# Mutations in an antibody Fv directed at a DUF2917 protein

A tryptophan on a β-strand marked the site addressed on the DUF2917 domain-containing protein from Deltaproteobacteria bacterium ADurb.Bin510. No experiments were involved, and all structures and binding effects were computational predictions.

Target sequence: MPEIELKRNQVLRLKPGRYQVHSGCLWLTVRGQDLILEAGASCRLKGPVLAQALSATRLSLRPAPGGLRRLSLRVG

Starting Fv: VH: QVQLQQSGAELARPGASVKLSCKATGYTFTNYNMQWVKQRPGQGMEWIGAIYPGLGVTRYTQKFKGKATLTADKSSSTAFMQLRSLASEDSAVYYCARRGSIEIPSPFAYWGQGTTLTVSS VL: QAVVTQESALTTSPGETVTLTCRSSTGAVTEDNYANWVQEKPDHLFTGLIGGTSDRLPGVPARFSGSLIGDKAALTITGAQTEDEAIYFCALQFGLHRVFGGGTKLTVL

Structure prediction before any mutation:
Amino acid sequence: MPEIELKRNQVLRLKPGRYQVHSGCLWLTVRGQDLILEAGASCRLKGPVLAQALSATRLSLRPAPGGLRRLSLRVG
Amino acid sequence: QVQLQQSGAELARPGASVKLSCKATGYTFTNYNMQWVKQRPGQGMEWIGAIYPGLGVTRYTQKFKGKATLTADKSSSTAFMQLRSLASEDSAVYYCARRGSIEIPSPFAYWGQGTTLTVSS
Amino acid sequence: QAVVTQESALTTSPGETVTLTCRSSTGAVTEDNYANWVQEKPDHLFTGLIGGTSDRLPGVPARFSGSLIGDKAALTITGAQTEDEAIYFCALQFGLHRVFGGGTKLTVL
């Protein structure tokens, strides 16, 4: 499971997928909205999103649950 | 139900500072980013920046870095913008605006009534 | 820096369809610019109309619609009414920043 590490103020274009923030904080720009994800939060991105780390941040792309019905977590 | 009540008109001298306020009611203040916008007659509107009141984190348009400081007081559900080193070009109407819910893709869904700032010698 | 350009003024009549446009200096306006439309009426009364290019905000009359037309974002008022006389601003997102157009004064005669 790949982890992504961002330094404070680093900007990254996140691919579609399911993400979990392990530490730090992200400011997402999604569909013209501003959303803040703190440590412990997760979200599903349906399209590419610009993310800015507000502090040193570790996040990972979460795999889809194997062999189970898929459950989507809602952002926000 | 969402209401953004801004502070009253300000008259200031060049070189002074002013602190404008935007009191929010009708929603959970800490959960929604607040935008700040400058409008000068004949000059259109400029996005100054935004604050997330839950954490006090901010984002600014480059032009306004060093000019504007955005803060928030959670206990009073009030966002603030301080403008420093005032000059004539800072004379404008300043608005706060709140984003919509995630289902409403607009950062400018709800607006305050504006605060007029006049900078004169 | 991106410049967002709107018609400075347009005149229409009650019942007519009018389209306001929003152009970017950096190229074609796309869904990634998340065009927003806001209405200003006298005494600084601002109302959000459209976000995300085409999504009407709650309480906005159905005669207001947003779209992309050619290289521009567009706000169309189908069957304009006298109370639609106002200034209309668009805002486009470029990366982390937002840029407003200069506004279009719509006169309904």

Numbering ran sequentially along each chain; binder residues are labelled VH or VL, and unlabelled residues are the target's. Initially, VH CDR-H2 covered Trp27 and Ile36, VH CDR-H3 lay along Gln33, and VL met Arg31 and Gly32. Each design was built on, and compared with, the best one so far, called the template.

## 1. VH N33Y, Q35D and S106R

VH N33Y, Q35D and S106R together were computed to be negative for binding relative to the template. VH Asn33 had rested against Asp34, while VH Gln35 and VH Ser106 had grazed Asp34 and Gln33, respectively. The mutant could not be placed reliably. A new carboxylate near Asp34 may have been repelled, but no mutation was isolated.

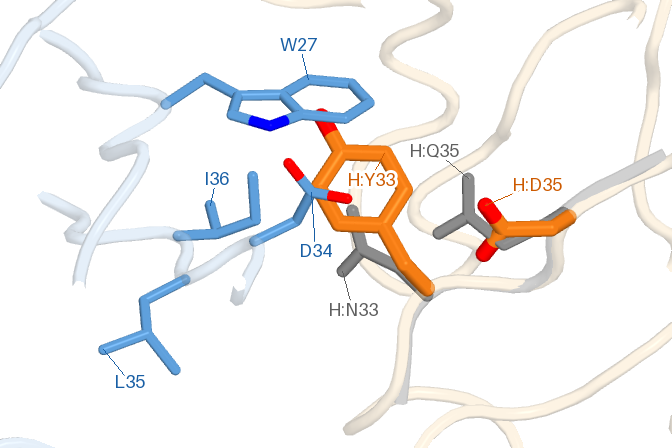
VH N33Y and Q35D laid onto the template's pose, with old side chains gray, new ones orange, and target Trp27, Asp34, Leu35 and Ile36 blue. Each close-up shows one of several predicted models, with close polar atoms joined by dashes; the description keeps to bonds found in a majority of the models.

## 2. VH R59V

Computationally, the binder carrying VH R59V bound less favorably than the template. VH Arg59 had lain against Trp27, hydrogen-bonded to Thr29 and Gln52, and formed a salt bridge with Asp34. Short, nonpolar valine could supply none of those polar interactions, which probably explained why no dependable complex emerged.

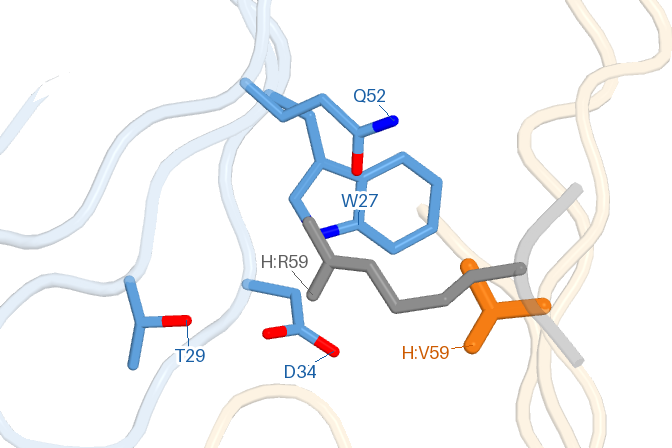
VH R59V with target Trp27, Thr29, Asp34 and Gln52.

## 3. VL D32S, Y34I and D55E

Judged against the template, the variant with VL D32S, Y34I and D55E had a looser predicted hold. VL Tyr34 had covered Arg31 and Gly32, VL Asp55 had paired with Arg31, and VL Asp32 had only brushed Arg13. The new binding mode was uncertain. Removing the ring while lengthening the acid may have disturbed the fit around Arg31.

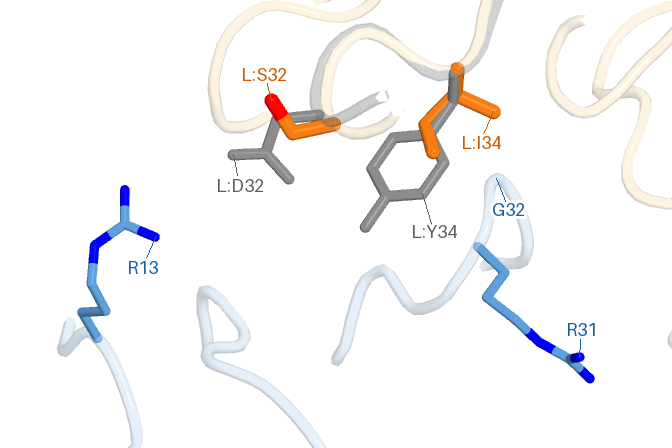
VL Y34I and D32S with target Arg13, Arg31 and Gly32.

## 4. VH R59Y

The computed effect of VH R59Y on binding was negative relative to the template. Tyrosine could in principle stack on Trp27, but it lacked the charge with which VH Arg59 had engaged Asp34, and no convincing pose was found. As with valine, lost polar interactions were a plausible cause.

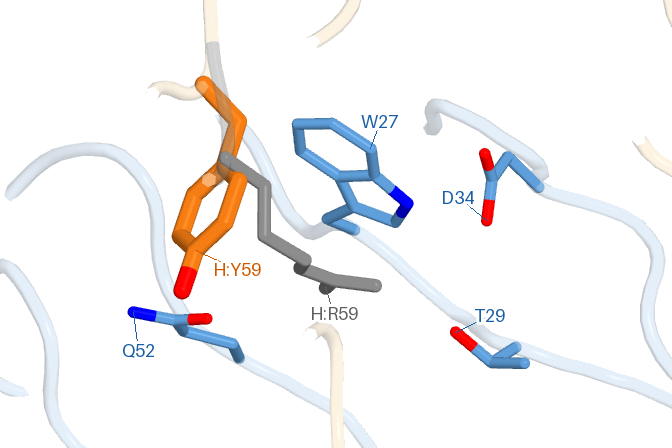
VH R59Y with target Trp27, Thr29, Asp34 and Gln52.

## 5. VH N33F

The binder carrying VH N33F was predicted to bind more favorably than the template. Where asparagine had contacted only Asp34, phenylalanine reached Trp27, Asp34, Leu35 and Ile36, and VH Leu55 also gained contact with Ile36. The ring appeared to fill a largely hydrophobic patch that the small amide had left uncovered. This design became the template.

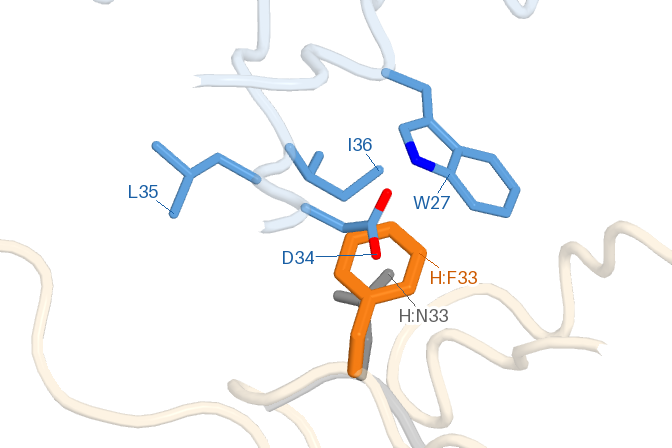
VH N33F with target Trp27, Asp34, Leu35 and Ile36.

## 6. VH N31H and S101D, VL G95E

With VH N31H, VH S101D and VL G95E, the modelled hold was firmer than the template's. VL Glu95 settled against Leu50, which glycine had scarcely reached. VH residue 31 still made no lasting contact, VH Asp101 kept the backbone hydrogen bond to Gln33, and VH Pro105 lost contact with Gln33. Added packing on Leu50 may have helped, though its contribution was not separated. All three mutations were carried forward.

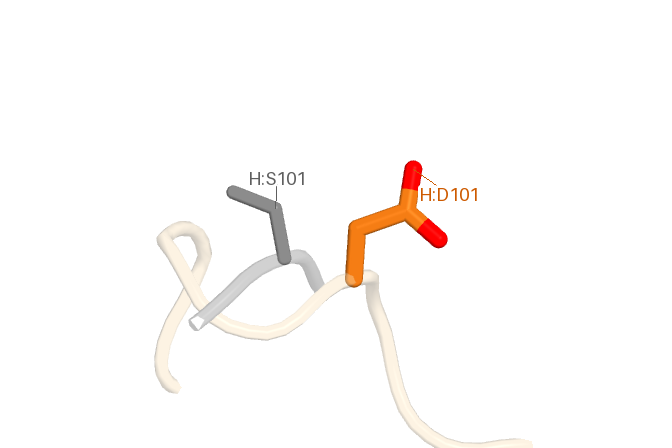
VH S101D, with no target residue near enough to be drawn.

## 7. VH T58G

VH T58G was computed to be strongly negative for binding relative to the template. Both residues only skimmed Trp27, and VH Arg59 even gained a hydrogen bond to Thr29, so the contacts did not explain the loss. Glycine may have loosened the backbone between VH Val57 and VH Arg59.

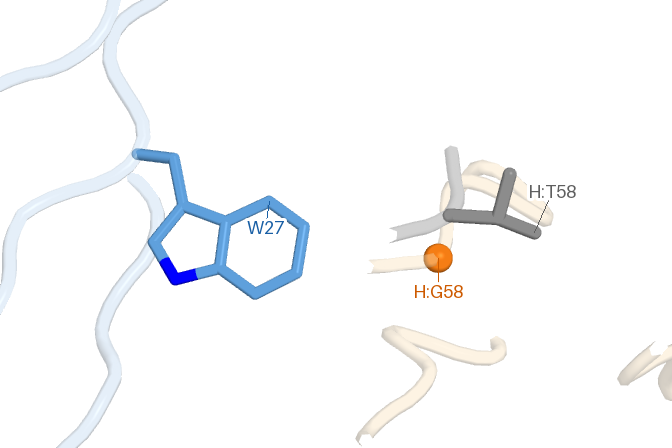
VH T58G with target Trp27.

## 8. VH R99E, VL Y34V and R98F

Computationally, the binder carrying VH R99E, VL Y34V and VL R98F bound far less favorably than the template. VH Arg99 had hydrogen-bonded to the Asp34 backbone, and VL Tyr34 had covered Arg31 and Gly32. VL Arg98 had joined the Gly32 backbone by a hydrogen bond and Asp34 by a salt bridge, neither of which a phenylalanine side chain could provide. The mutant had no well-defined placement, and this design alone could not apportion the loss.

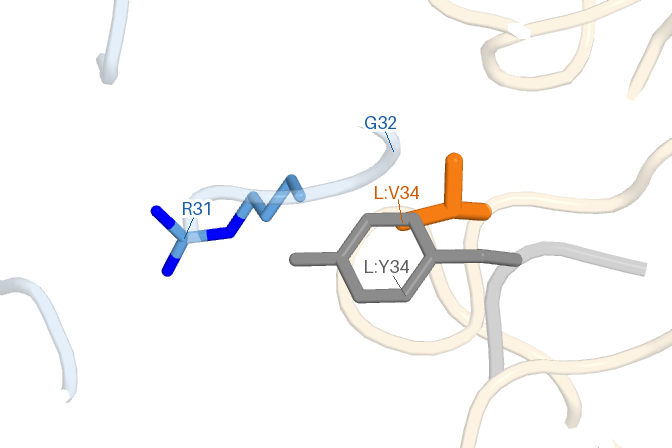
VL Y34V with target Arg31 and Gly32.

## 9. VH D101Q

Against the template, the VH D101Q variant's predicted hold was much looser. The backbone hydrogen bond from this position to Gln33 dwindled to a marginal contact. VH Gln35 and VH Arg99 lost their hydrogen bonds to Asp34, and VH Ala50 left Trp27. New interactions (VH His31 with Arg74, VH Phe33 with Gly76, VH Arg59 with Thr29) apparently did not compensate for a weakened center.

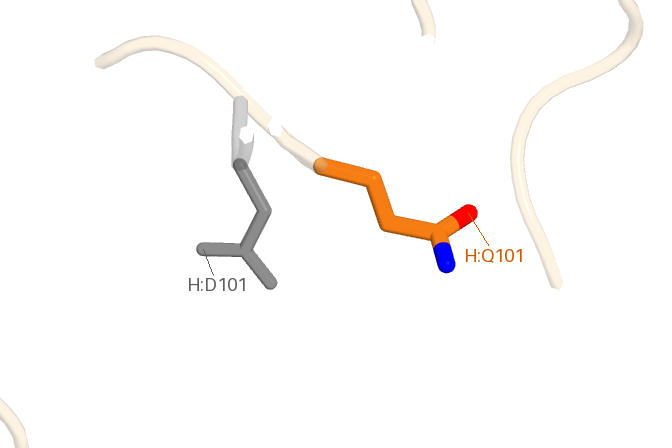
VH D101Q, with the old binder laid onto the new pose and no target residue near enough to be drawn.

## 10. VH G100T

The computed effect of VH G100T on binding was strongly negative relative to the template. Glycine had lightly touched Gln33, whereas threonine made no stable contact and the pose shifted. VH His31 and VH Phe33 picked up Arg74 and Gly76, respectively, but VH Phe33 lost Leu35, VH Gln35 lost Asp34, and VH Ala50 lost Trp27. The loop may have needed glycine's small size or backbone freedom.

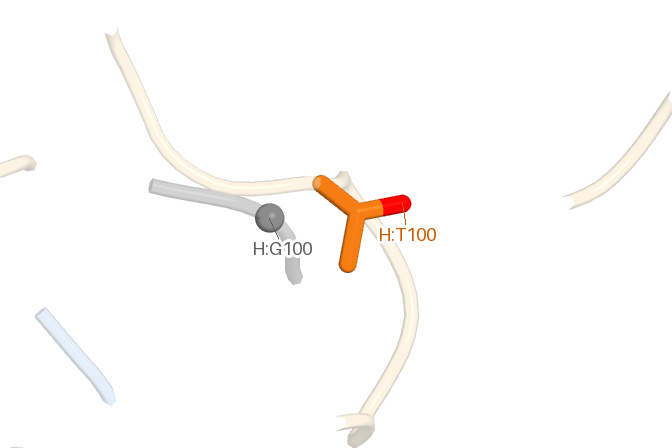
VH G100T, with the old binder laid onto the new pose and no target residue within drawing range.

## 11. VH Y52A, R59Y and I104V

The binder carrying VH Y52A, R59Y and I104V was predicted to bind far less favorably than the template. VH Tyr52 had leaned on Ile36, VH Arg59 had engaged Trp27, Asp34 and Gln52, and the VH Ile104 backbone had bonded to Gln33. No trustworthy pose remained. VH R59Y had already been unfavorable alone, and trimming the other side chains may have compounded it.

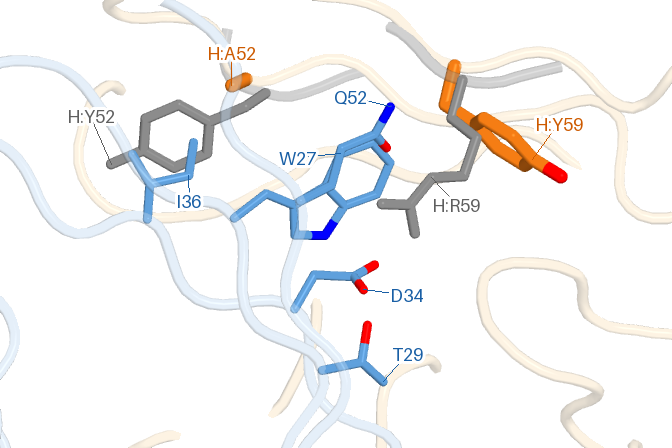
VH R59Y and Y52A with target Trp27, Thr29, Asp34, Ile36 and Gln52.

## 12. VH R99E

Judged against the template, the VH R99E variant had a firmer modelled hold. Glutamate kept a hydrogen bond to the Asp34 backbone but put a like charge nearby, and VH Arg59 lost its salt bridge to Asp34. These contacts did not account for the gain. The result did implicate the two VL mutations in the loss seen in design 8. VH R99E was retained in the template.

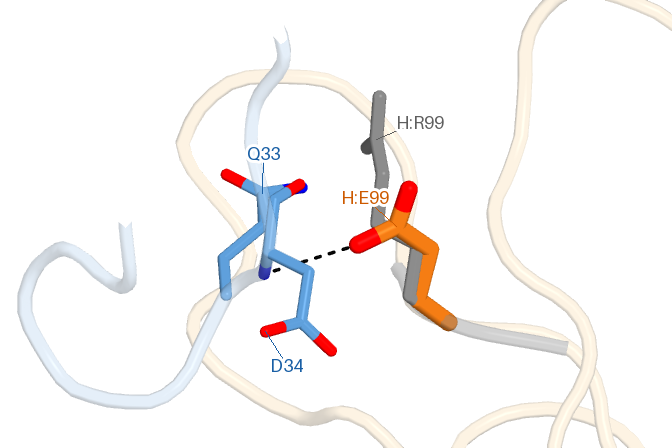
VH R99E with target Gln33 and Asp34, the old binder laid onto the new pose.

## 13. VH T28S, F33R and P107H

VH T28S, F33R and P107H together were computed to be strongly negative for binding relative to the template. VH Phe33 had spanned Trp27 and Asp34 through Ile36, VH Pro107 had grazed Gly32, and VH Thr28 had made no persistent contact. The complex could no longer be modelled with confidence. Replacing the ring with a charged chain was a likely cause, although losing proline could also have altered CDR-H3.

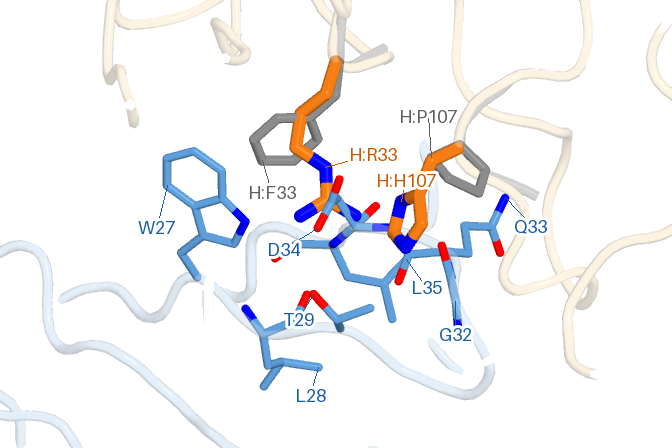
VH F33R and P107H laid onto the template's pose, with target residues including Trp27, Gly32, Asp34 and Leu35.

## 14. VH A50F and R59K, VL Y34R

Computationally, the binder carrying VH A50F, VH R59K and VL Y34R bound much less favorably than the template. VH Ala50 and VH Arg59 had both abutted Trp27, the arginine also bonding to Gln52, and VL Tyr34 had covered Thr29, Arg31 and Gly32. The mutant's position was unresolved. Crowding at Trp27, lysine's shorter reach and repulsion from Arg31 were all possible explanations.

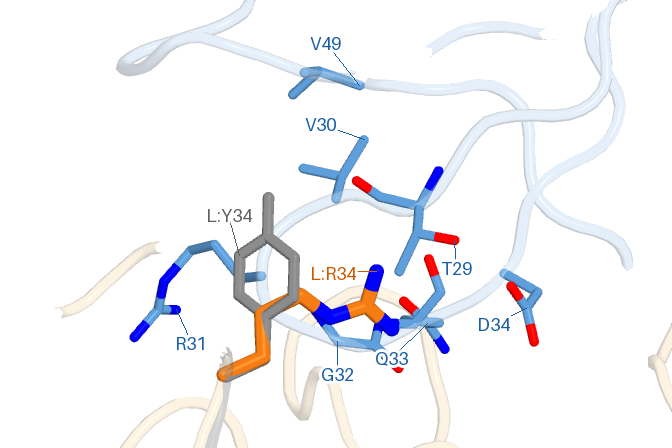
VL Y34R laid onto the template's pose, with target residues including Thr29, Arg31 and Gly32.

## 15. VH E99G and I102P, VL T30G

With VH E99G, VH I102P and VL T30G, the predicted hold was firmer than the template's. VH Gly99 only brushed Gln33, having shed both the hydrogen bond to Asp34 and the like charge beside it. VH Pro102 gave up faint contacts with Gln33 and Leu73, VH Asp101 lost its backbone bond to Gln33, and VL residue 30 still had no steady contact. Relieved repulsion or a stiffer loop may have outweighed these losses. All three mutations were kept.

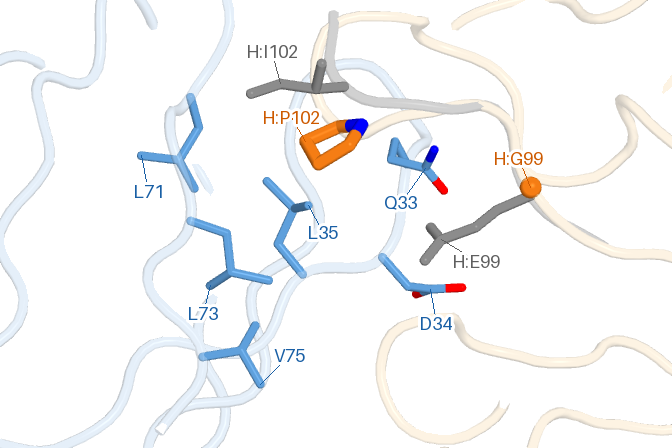
VH E99G and I102P with target residues including Gln33, Asp34 and Leu73.

## What the predictions favored

Design 15 was the best overall, with a confidently modelled interface and far better predicted binding than the starting Fv. It carried VH N31H, N33F, R99G, S101D and I102P, with VL T30G and G95E.

Final Fv: VH: QVQLQQSGAELARPGASVKLSCKATGYTFTHYFMQWVKQRPGQGMEWIGAIYPGLGVTRYTQKFKGKATLTADKSSSTAFMQLRSLASEDSAVYYCARGGDPEIPSPFAYWGQGTTLTVSS VL: QAVVTQESALTTSPGETVTLTCRSSTGAVGEDNYANWVQEKPDHLFTGLIGGTSDRLPGVPARFSGSLIGDKAALTITGAQTEDEAIYFCALQFELHRVFGGGTKLTVL

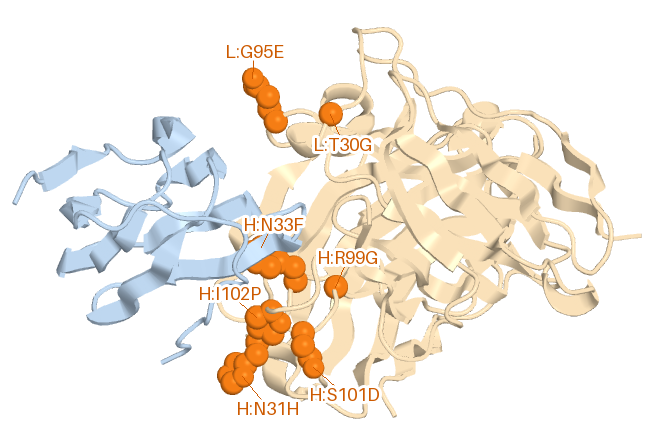
The final complex, with the target pale blue, the binder pale orange, and side chains that differ from the start as orange spheres.

The predictions favored hydrophobic cover over Trp27 and Ile36, supplied by phenylalanine at VH 33 alongside VH Ala50, VH Tyr52, VH Leu55 and VH Val57. Arginine was preferred at VH 59, where it combined packing on Trp27 with a hydrogen bond to Gln52.

The polar part of the site was matched residue by residue in the final model. Asp34 was met by VH Gln35 and the positive VL Arg98, Gln33 by the CDR-H3 backbone, and Arg31 by the aromatic VL Tyr34 and acidic VL Asp55. VH 99 did not need arginine, and the best design had glycine there.

Single mutations argued against valine or tyrosine at VH 59, glycine at VH 58, threonine in place of VH Gly100, and glutamine in place of VH Asp101. Replacing VL Tyr34 or VL Arg98, or putting arginine at VH 33, was also disfavored, though these changes were tested only alongside others.